Side-chain changes in a nanobody designed against thiamine-phosphate pyrophosphorylase

The target is thiamine-phosphate pyrophosphorylase from Alphaproteobacteria.

Target sequence: MKLDPFYLIVDNADWVERLVPLGIKLIQLRMKNKNIEIINHHIKRAKNICDKFGAQLVINDYWKIAIDEKCDFIHLGQEDLCNADIPAIRKNGIKFGLSTHDEHELDISMSVSPEYIALGPIYPTILKK

Starting nanobody, numbered sequentially along the chain: EVQLVESGGGLVQPGGSLRLSCAASDYLSNIYAMGWYRQAPGKGREFVAAIFSSGRTLYADSVKGRFTISRDNSKNTVYLQMNSLRAEDTAVYYCAALGKTRGFLLYWGQGTQVTVSS

Here is the predicted structure of the unmutated complex.
Amino acid sequence: MKLDPFYLIVDNADWVERLVPLGIKLIQLRMKNKNIEIINHHIKRAKNICDKFGAQLVINDYWKIAIDEKCDFIHLGQEDLCNADIPAIRKNGIKFGLSTHDEHELDISMSVSPEYIALGPIYPTILKK
Amino acid sequence: EVQLVESGGGLVQPGGSLRLSCAASDYLSNIYAMGWYRQAPGKGREFVAAIFSSGRTLYADSVKGRFTISRDNSKNTVYLQMNSLRAEDTAVYYCAALGKTRGFLLYWGQGTQVTVSS
Repeated sequence: MKLDPFYLIVDNADWVERLVPLGIKLIQLRMKNKNIEIINHHIKRAKNICDKFGAQLVINDYWKIAIDEKCDFIHLGQEDLCNADIPAIRKNGIKFGLSTHDEHELDISMSVSPEYIALGPIYPTILKK
Repeated sequence: EVQLVESGGGLVQPGGSLRLSCAASDYLSNIYAMGWYRQAPGKGREFVAAIFSSGRTLYADSVKGRFTISRDNSKNTVYLQMNSLRAEDTAVYYCAALGKTRGFLLYWGQGTQVTVSS
């Protein structure tokens, strides 16, 4: 799988809807809000616009919603990896990338065959309202 | 972008040896880790071995003591020496690289077939 080298991370669908039509091809939706209904609404909006423009959407953490909404790419931290149903994620055709912060986490991440591994904080500037 | 080219696959009898090579298109100084995965027919891709830029190595339990990963920085190449091969080692072997730039992407080669059969 070949990922666009410019990987943008935003915390809401408003940013996705603004930036994807301008030519962003790879974008992660990373929401810290715990209200599941709000998160689901933003994921639906982001998926719709990314599908329209052929951009790759990556959903942070919320792999169950990604399955339900038929997203095809997620990003997990180590805590989420421990709690995630990796066989179900793969069965639904969902690819994933992982965050790691040390050699132990890297070793774990290498063993599950992710699409990419991020070492330490590598996120670009997070765009907020 | 890192391109990876595997070679050295083939047919071998049980107990035999093969050495796989993986040449990288970028300098190894730009690569954090390189390694090998394999995929047998009807199975998911599984981790085999990795070597890190530090020289540290990591092996799957199923290959410890039989396989050795090494690198030659002057040739931008990583090797997998496979000894005491068993039928269950039959798979397509994929080279993988974890790049240091642009978010530490994991790059994949096209694969090389290893068949262990009497």

All structures and binding outcomes described here are computed predictions, and none comes from an assay.

The first variant combines A33I in CDR1, L58K in CDR2 and G99L in CDR3. The nanobody's Leu58 rests against target Asp107, while its Ala33 and Gly99 make no lasting contact. With these changes, the complex is predicted to be less stable than that of the parent sequence, meaning the best design so far. The variant cannot be placed reliably on the target, so there is no sign of whether the lysine pairs with the aspartate, and no single change can be blamed.

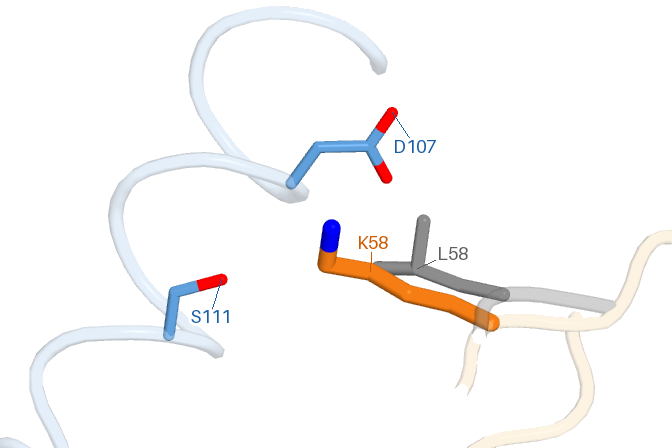
L58K beside target Asp107 and Ser111, with the old side chain in gray, the new one in orange and target residues in blue. These views use one predicted model apiece and draw its polar contacts as dashes; the text counts only contacts that most of the models share.

T101I replaces a CDR3 threonine that has no steady contact with the target. The change seems not to matter for predicted binding. The isoleucine also stays clear, which suggests that extra hydrophobic surface here has nothing to bury itself against.

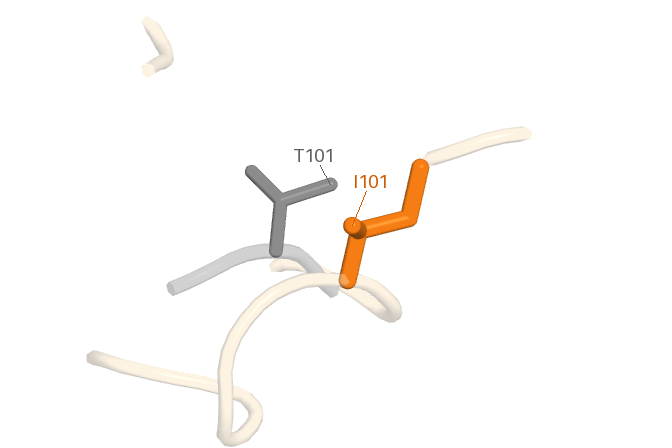
T101I, with no target residue near enough to be drawn.

G103I adds a branched side chain in CDR3, where the glycine only grazes target Ile117 and Ala118. Predicted binding gets worse. No dependable binding mode emerges, perhaps because the loop, with its present neighboring residues, cannot accommodate the bulk.

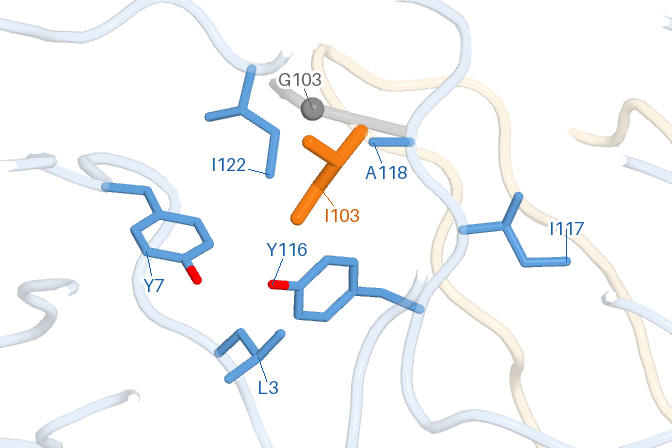
G103I among target Leu3, Tyr7, Tyr116, Ile117, Ala118 and Ile122.

The next variant carries R56E, R102N and L106F. Arg56 in CDR2 forms salt bridges with target Glu103 and Asp107. In CDR3, Arg102 lies against target Pro5, and Leu106 against target Pro114 and Glu115. The result is a looser predicted binder than the parent sequence, and its position on the target is uncertain. A glutamate facing acidic residues would turn attraction into repulsion, which is a plausible cause, although the other changes may contribute.

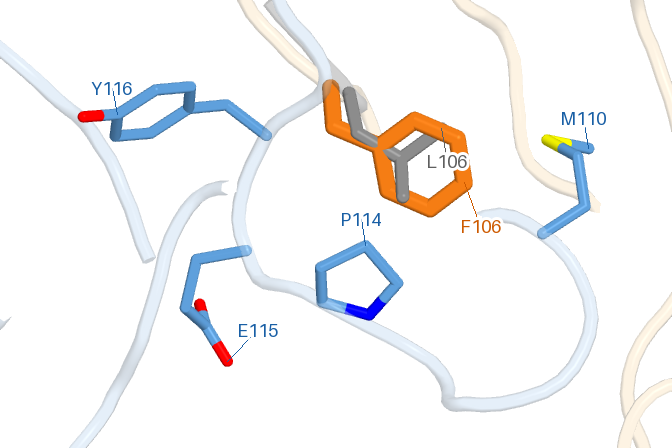
L106F, with the variant laid onto the earlier design's pose, near target Met110, Pro114, Glu115 and Tyr116.

L58N puts a small amide in place of the nanobody leucine that touches target Asp107. This variant is expected to fall behind the parent sequence. Its contacts cannot be assigned with confidence, but at this stage the interface may depend on the leucine's packing.

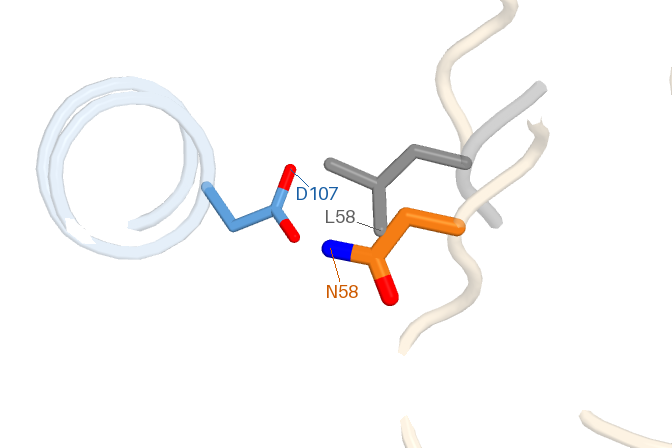
L58N next to target Asp107.

Y32N, L98D and R102S are introduced together. The nanobody's Tyr32 in CDR1 covers target Leu106, its Leu98 in CDR3 meets target Ile117, and its Arg102 touches target Pro5. The modelled complex appears less stable than that of the parent sequence and has no well-defined arrangement. Shorter polar residues probably cover these nonpolar groups poorly, and burying an aspartate against isoleucine would be especially costly, though the effects are not separated.

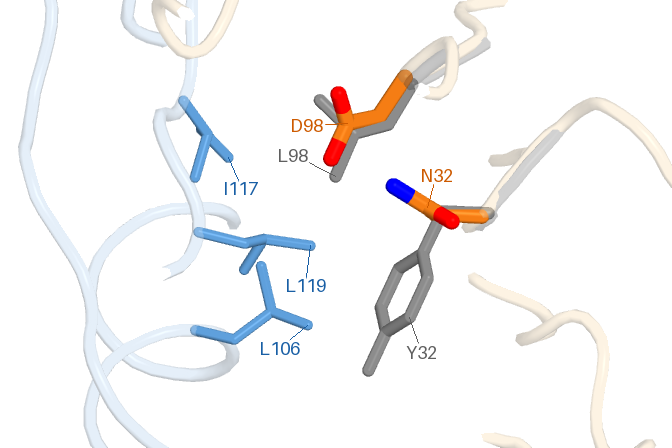
L98D and Y32N, with the variant laid onto the earlier design's pose, near target Leu106, Ile117 and Leu119.

G103I returns alongside F104S and L105P, rewriting a continuous stretch of CDR3. Gly103 skims target Ile117 and Ala118, Phe104 sits on target Leu119, and Leu105 sits on target Tyr116. The combination seems to help predicted binding greatly, and it becomes the parent sequence.

The nanobody shifts on the target. Its Ile103 now nestles against target Tyr116, Ala118 and Ile122, and its Pro105 reaches target Leu3. Backbone hydrogen bonds join nanobody Arg102 to target Leu119, nanobody Ser104 to target Ile117, and nanobody Leu106 to target Glu115. The nanobody's Leu106 also gains target Ser113, while its Glu1 loses a salt bridge to target Lys2. This alternating pattern suggests that CDR3 lies along the target's strand as an added strand would. Since G103I alone was unfavorable, the isoleucine apparently needs one or both of its new neighbors.

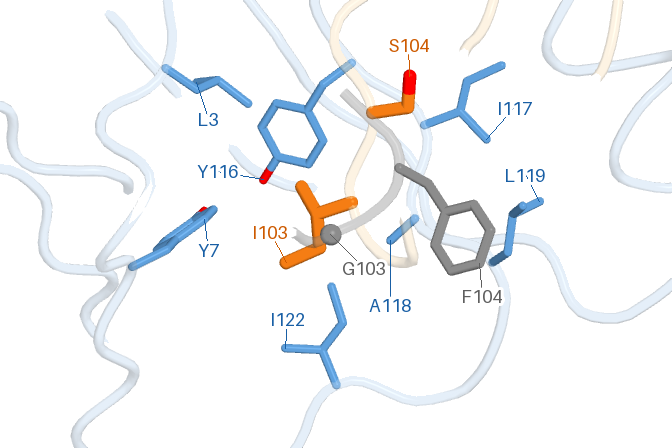
G103I and F104S with target Leu3, Tyr7, Tyr116, Ile117, Ala118, Leu119 and Ile122.

The following variant brings together A33I, L58K and S104F. The nanobody's Ala33 brushes target Met110, its Leu58 contacts target Asp107, and its Ser104 pairs through the backbone with target Ile117. Computed binding becomes much worse, and no trustworthy placement is found. Phenylalanine at 104 again accompanies isoleucine at 103 in an unfavorable design, so the ring may obstruct strand pairing. A33I and L58K, however, have also appeared together in a weaker variant.

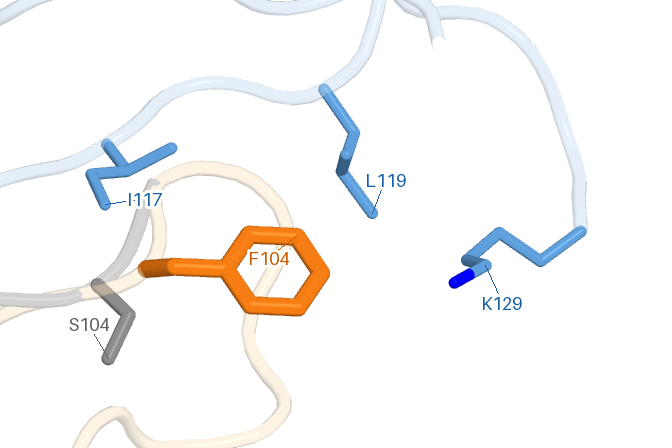
S104F near target Ile117, Leu119 and Lys129.

F52Y adds a hydroxyl to a CDR2 ring that leans on target Leu106. The variant is predicted to bind more tightly than the parent sequence and replaces it. The tyrosine retains that contact, extends to target Asp107 and Met110, and forms a hydrogen bond with the aspartate. Tyrosine likely suits this helix because nonpolar and acidic residues lie side by side there, and it can serve both.

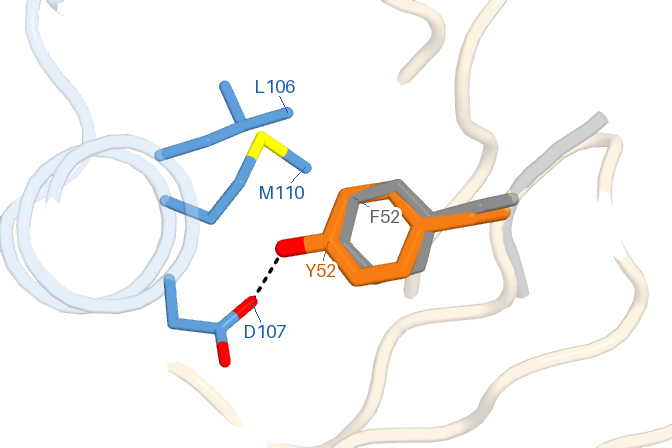
F52Y against target Leu106, Asp107 and Met110.

T101I, I103L and P105L all fall in CDR3. Thr101 now just reaches target Leu119, Ile103 fits against target Tyr7, Tyr116 and Ala118, and Pro105 touches target Leu3. The variant is expected to come out far behind the parent sequence. Each new residue keeps the same partners, and nanobody Tyr32 even gains a hydrogen bond to target Glu103, so the contacts do not explain the loss. As T101I was neutral earlier, one possibility is that the branching of isoleucine or the rigidity of proline helps hold the loop in shape.

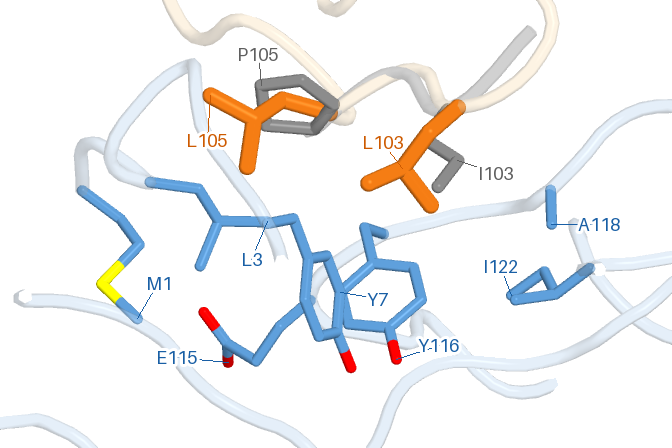
I103L and P105L near target Met1, Leu3, Tyr7, Tyr116 and Ala118.

Y32F, L58K and S104L alter a residue in each binding loop. These positions touch target Leu106, Asp107 and the backbone of Ile117, respectively. The predicted complex is far less stable than that of the parent sequence. The nanobody's Phe32 and Leu104 both gain packing on target Leu119, and Leu104 adds side-chain contact with target Ile117 while keeping its backbone bond. Lys58 touches target Asp107 without forming a salt bridge. Elsewhere, nanobody Arg102 loses its hydrogen bonds to the backbone of target Leu119 and Pro121, and nanobody Tyr52 no longer packs against target Asp107. The added bulk may loosen the end of the strand pairing, though no change is isolated.

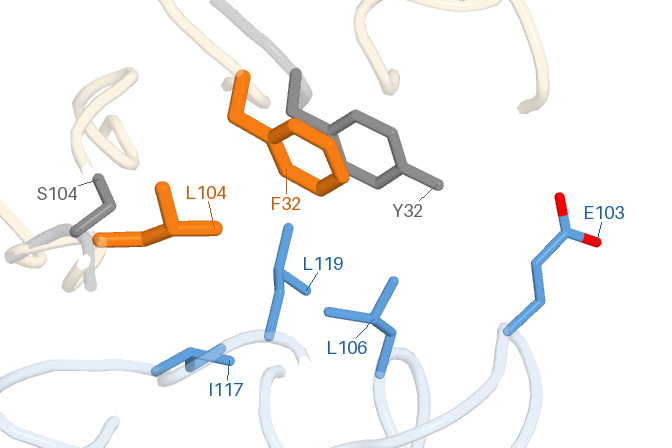
S104L and Y32F with target Glu103, Leu106, Ile117 and Leu119.

Another variant combines Y52F, P105V and L106V. The nanobody's Tyr52 spans target Leu106, Asp107 and Met110, and its Pro105 meets target Leu3. Its Leu106 lies against target Met110, Ser113 and Pro114 and bonds to the backbone of target Glu115. These changes seem to hurt predicted binding badly. Phe52 retains only target Leu106, undoing the earlier gain. Val106 keeps the backbone bond but appears too short to maintain the packing, and a new contact between Val105 and target Met1 evidently does not compensate.

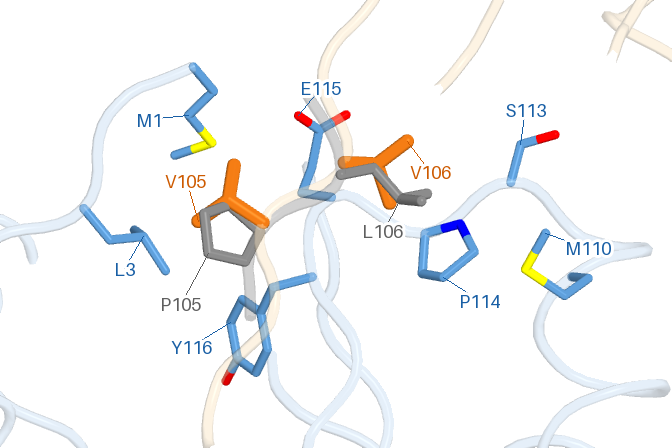
L106V and P105V near target Met1, Leu3, Met110, Ser113, Pro114 and Glu115.

A33I and L58N are next paired with R102P. The nanobody's Ala33 makes only glancing contact with target Met110, its Leu58 rests on target Asp107, and its Arg102 bonds to the backbone of target Leu119 and Pro121. Predicted binding gets better, and this variant is carried forward as the parent sequence.

Ile33 now packs against target Met110, which nanobody Phe47 gives up, and Asn58 stays beside target Asp107. Pro102 loses the bond to target Pro121 but preserves the one to Leu119, and may stiffen the loop. The nanobody's Tyr32 and Tyr52 both gain hydrogen bonds to target Glu103, the latter to its backbone, with added packing. Credit cannot be divided among the changes. L58N was unfavorable alone in the starting design, so either the shifted interface tolerates it or its companions outweigh its cost.

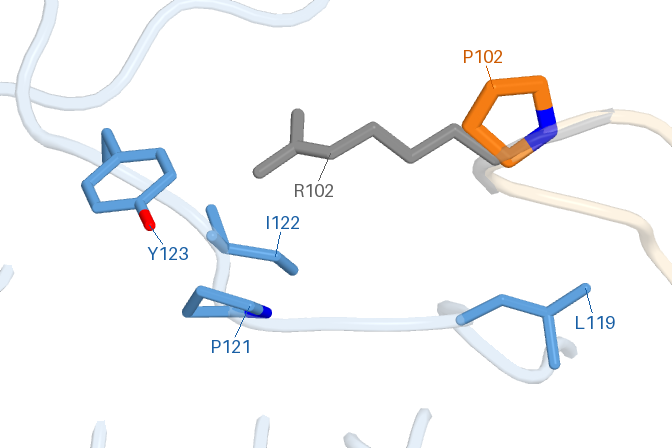
R102P beside target Leu119, Pro121, Ile122 and Tyr123.

Y52I replaces the nanobody tyrosine that now packs against target Glu103, Leu106 and Asp107 and forms hydrogen bonds with both acidic residues. The result is a far looser predicted binder than the parent sequence. Isoleucine touches only target Glu103, and nanobody Tyr32 also loses its bond to that residue, although nanobody Ile33 gains contact with target Leu106. Together with F52Y, this suggests that the position needs the ring's reach as well as its hydroxyl.

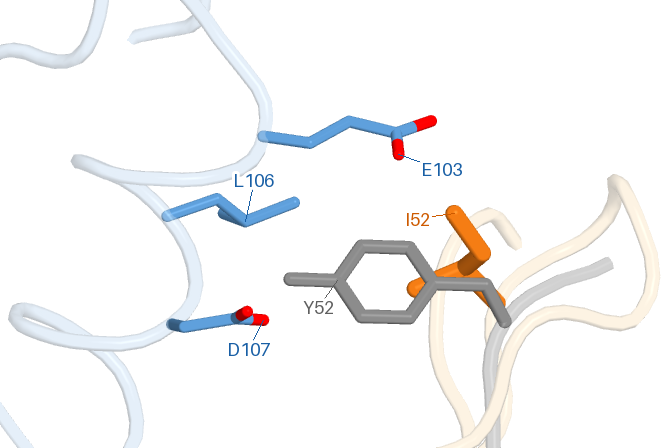
Y52I facing target Glu103, Leu106 and Asp107.

Y32L and M34I in CDR1 are combined with T101I. The nanobody's Tyr32 bonds to target Glu103 and covers target Leu106 and Leu119, its Met34 has no stable contact, and its Thr101 grazes target Leu119. The variant is expected to come out about level with the parent sequence, which is retained. Leu32 keeps only target Leu119, while Ile34 and Ile101 add nothing at the interface. Nanobody Ile33 takes up contact with target Leu106, which may offset the loss of the tyrosine.

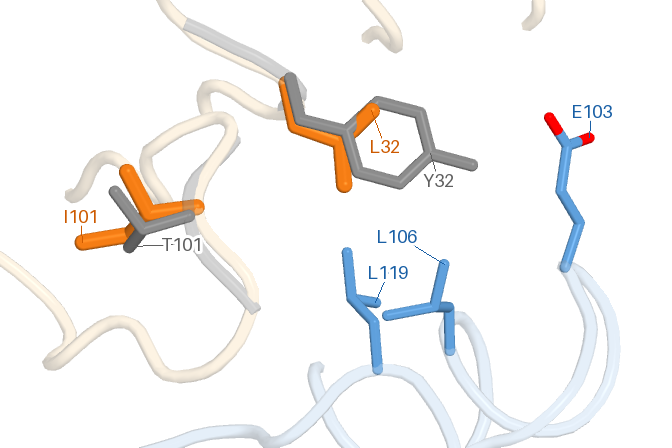
Y32L and T101I with target Glu103, Leu106 and Leu119.

The best design overall carries A33I, F52Y, L58N, R102P, G103I, F104S and L105P. It is predicted to bind far better than the starting nanobody, and its interface is modelled with confidence.

Final sequence: EVQLVESGGGLVQPGGSLRLSCAASDYLSNIYIMGWYRQAPGKGREFVAAIYSSGRTNYADSVKGRFTISRDNSKNTVYLQMNSLRAEDTAVYYCAALGKTPISPLYWGQGTQVTVSS

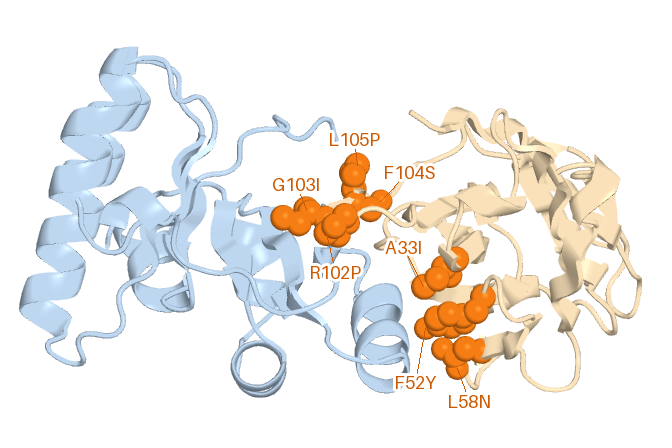
The whole final complex, with the target in pale blue, the nanobody in pale orange and side chains that differ from the start as orange spheres.

The predictions favor a binder that engages a strand and a helix of this target together. Along the strand, nanobody positions 102, 104 and 106 pair through the backbone with target Leu119, Ile117 and Glu115. The preferred CDR3 has proline at 102 and 105, isoleucine at 103 against target Tyr7, Tyr116 and Ala118, a small serine at 104, and leucine at 106 to reach target Met110, Ser113 and Pro114. These residues are supported as a set rather than individually, and nanobody Leu98 adds nonpolar cover for target Ile117.

On the helix, the clearest preference is for tyrosine at nanobody position 52, where it covers target Leu106 and bonds to Glu103 and Asp107. The nanobody's Arg56 complements those acidic residues, while its Ile33 packs on target Met110 and its framework Tyr37 bonds to that residue's backbone. Nanobody positions 32, 34 and 101 appear more forgiving, and the value of asparagine at 58 depends on context. The predictions discourage losing the tyrosine at 52. With less certainty, because these changes came in combinations, they also discourage acidic residues at 56 or 98, lysine at 58, bulk at 104, a shorter side chain at 106, and replacing the isoleucine at 103 or the proline at 105.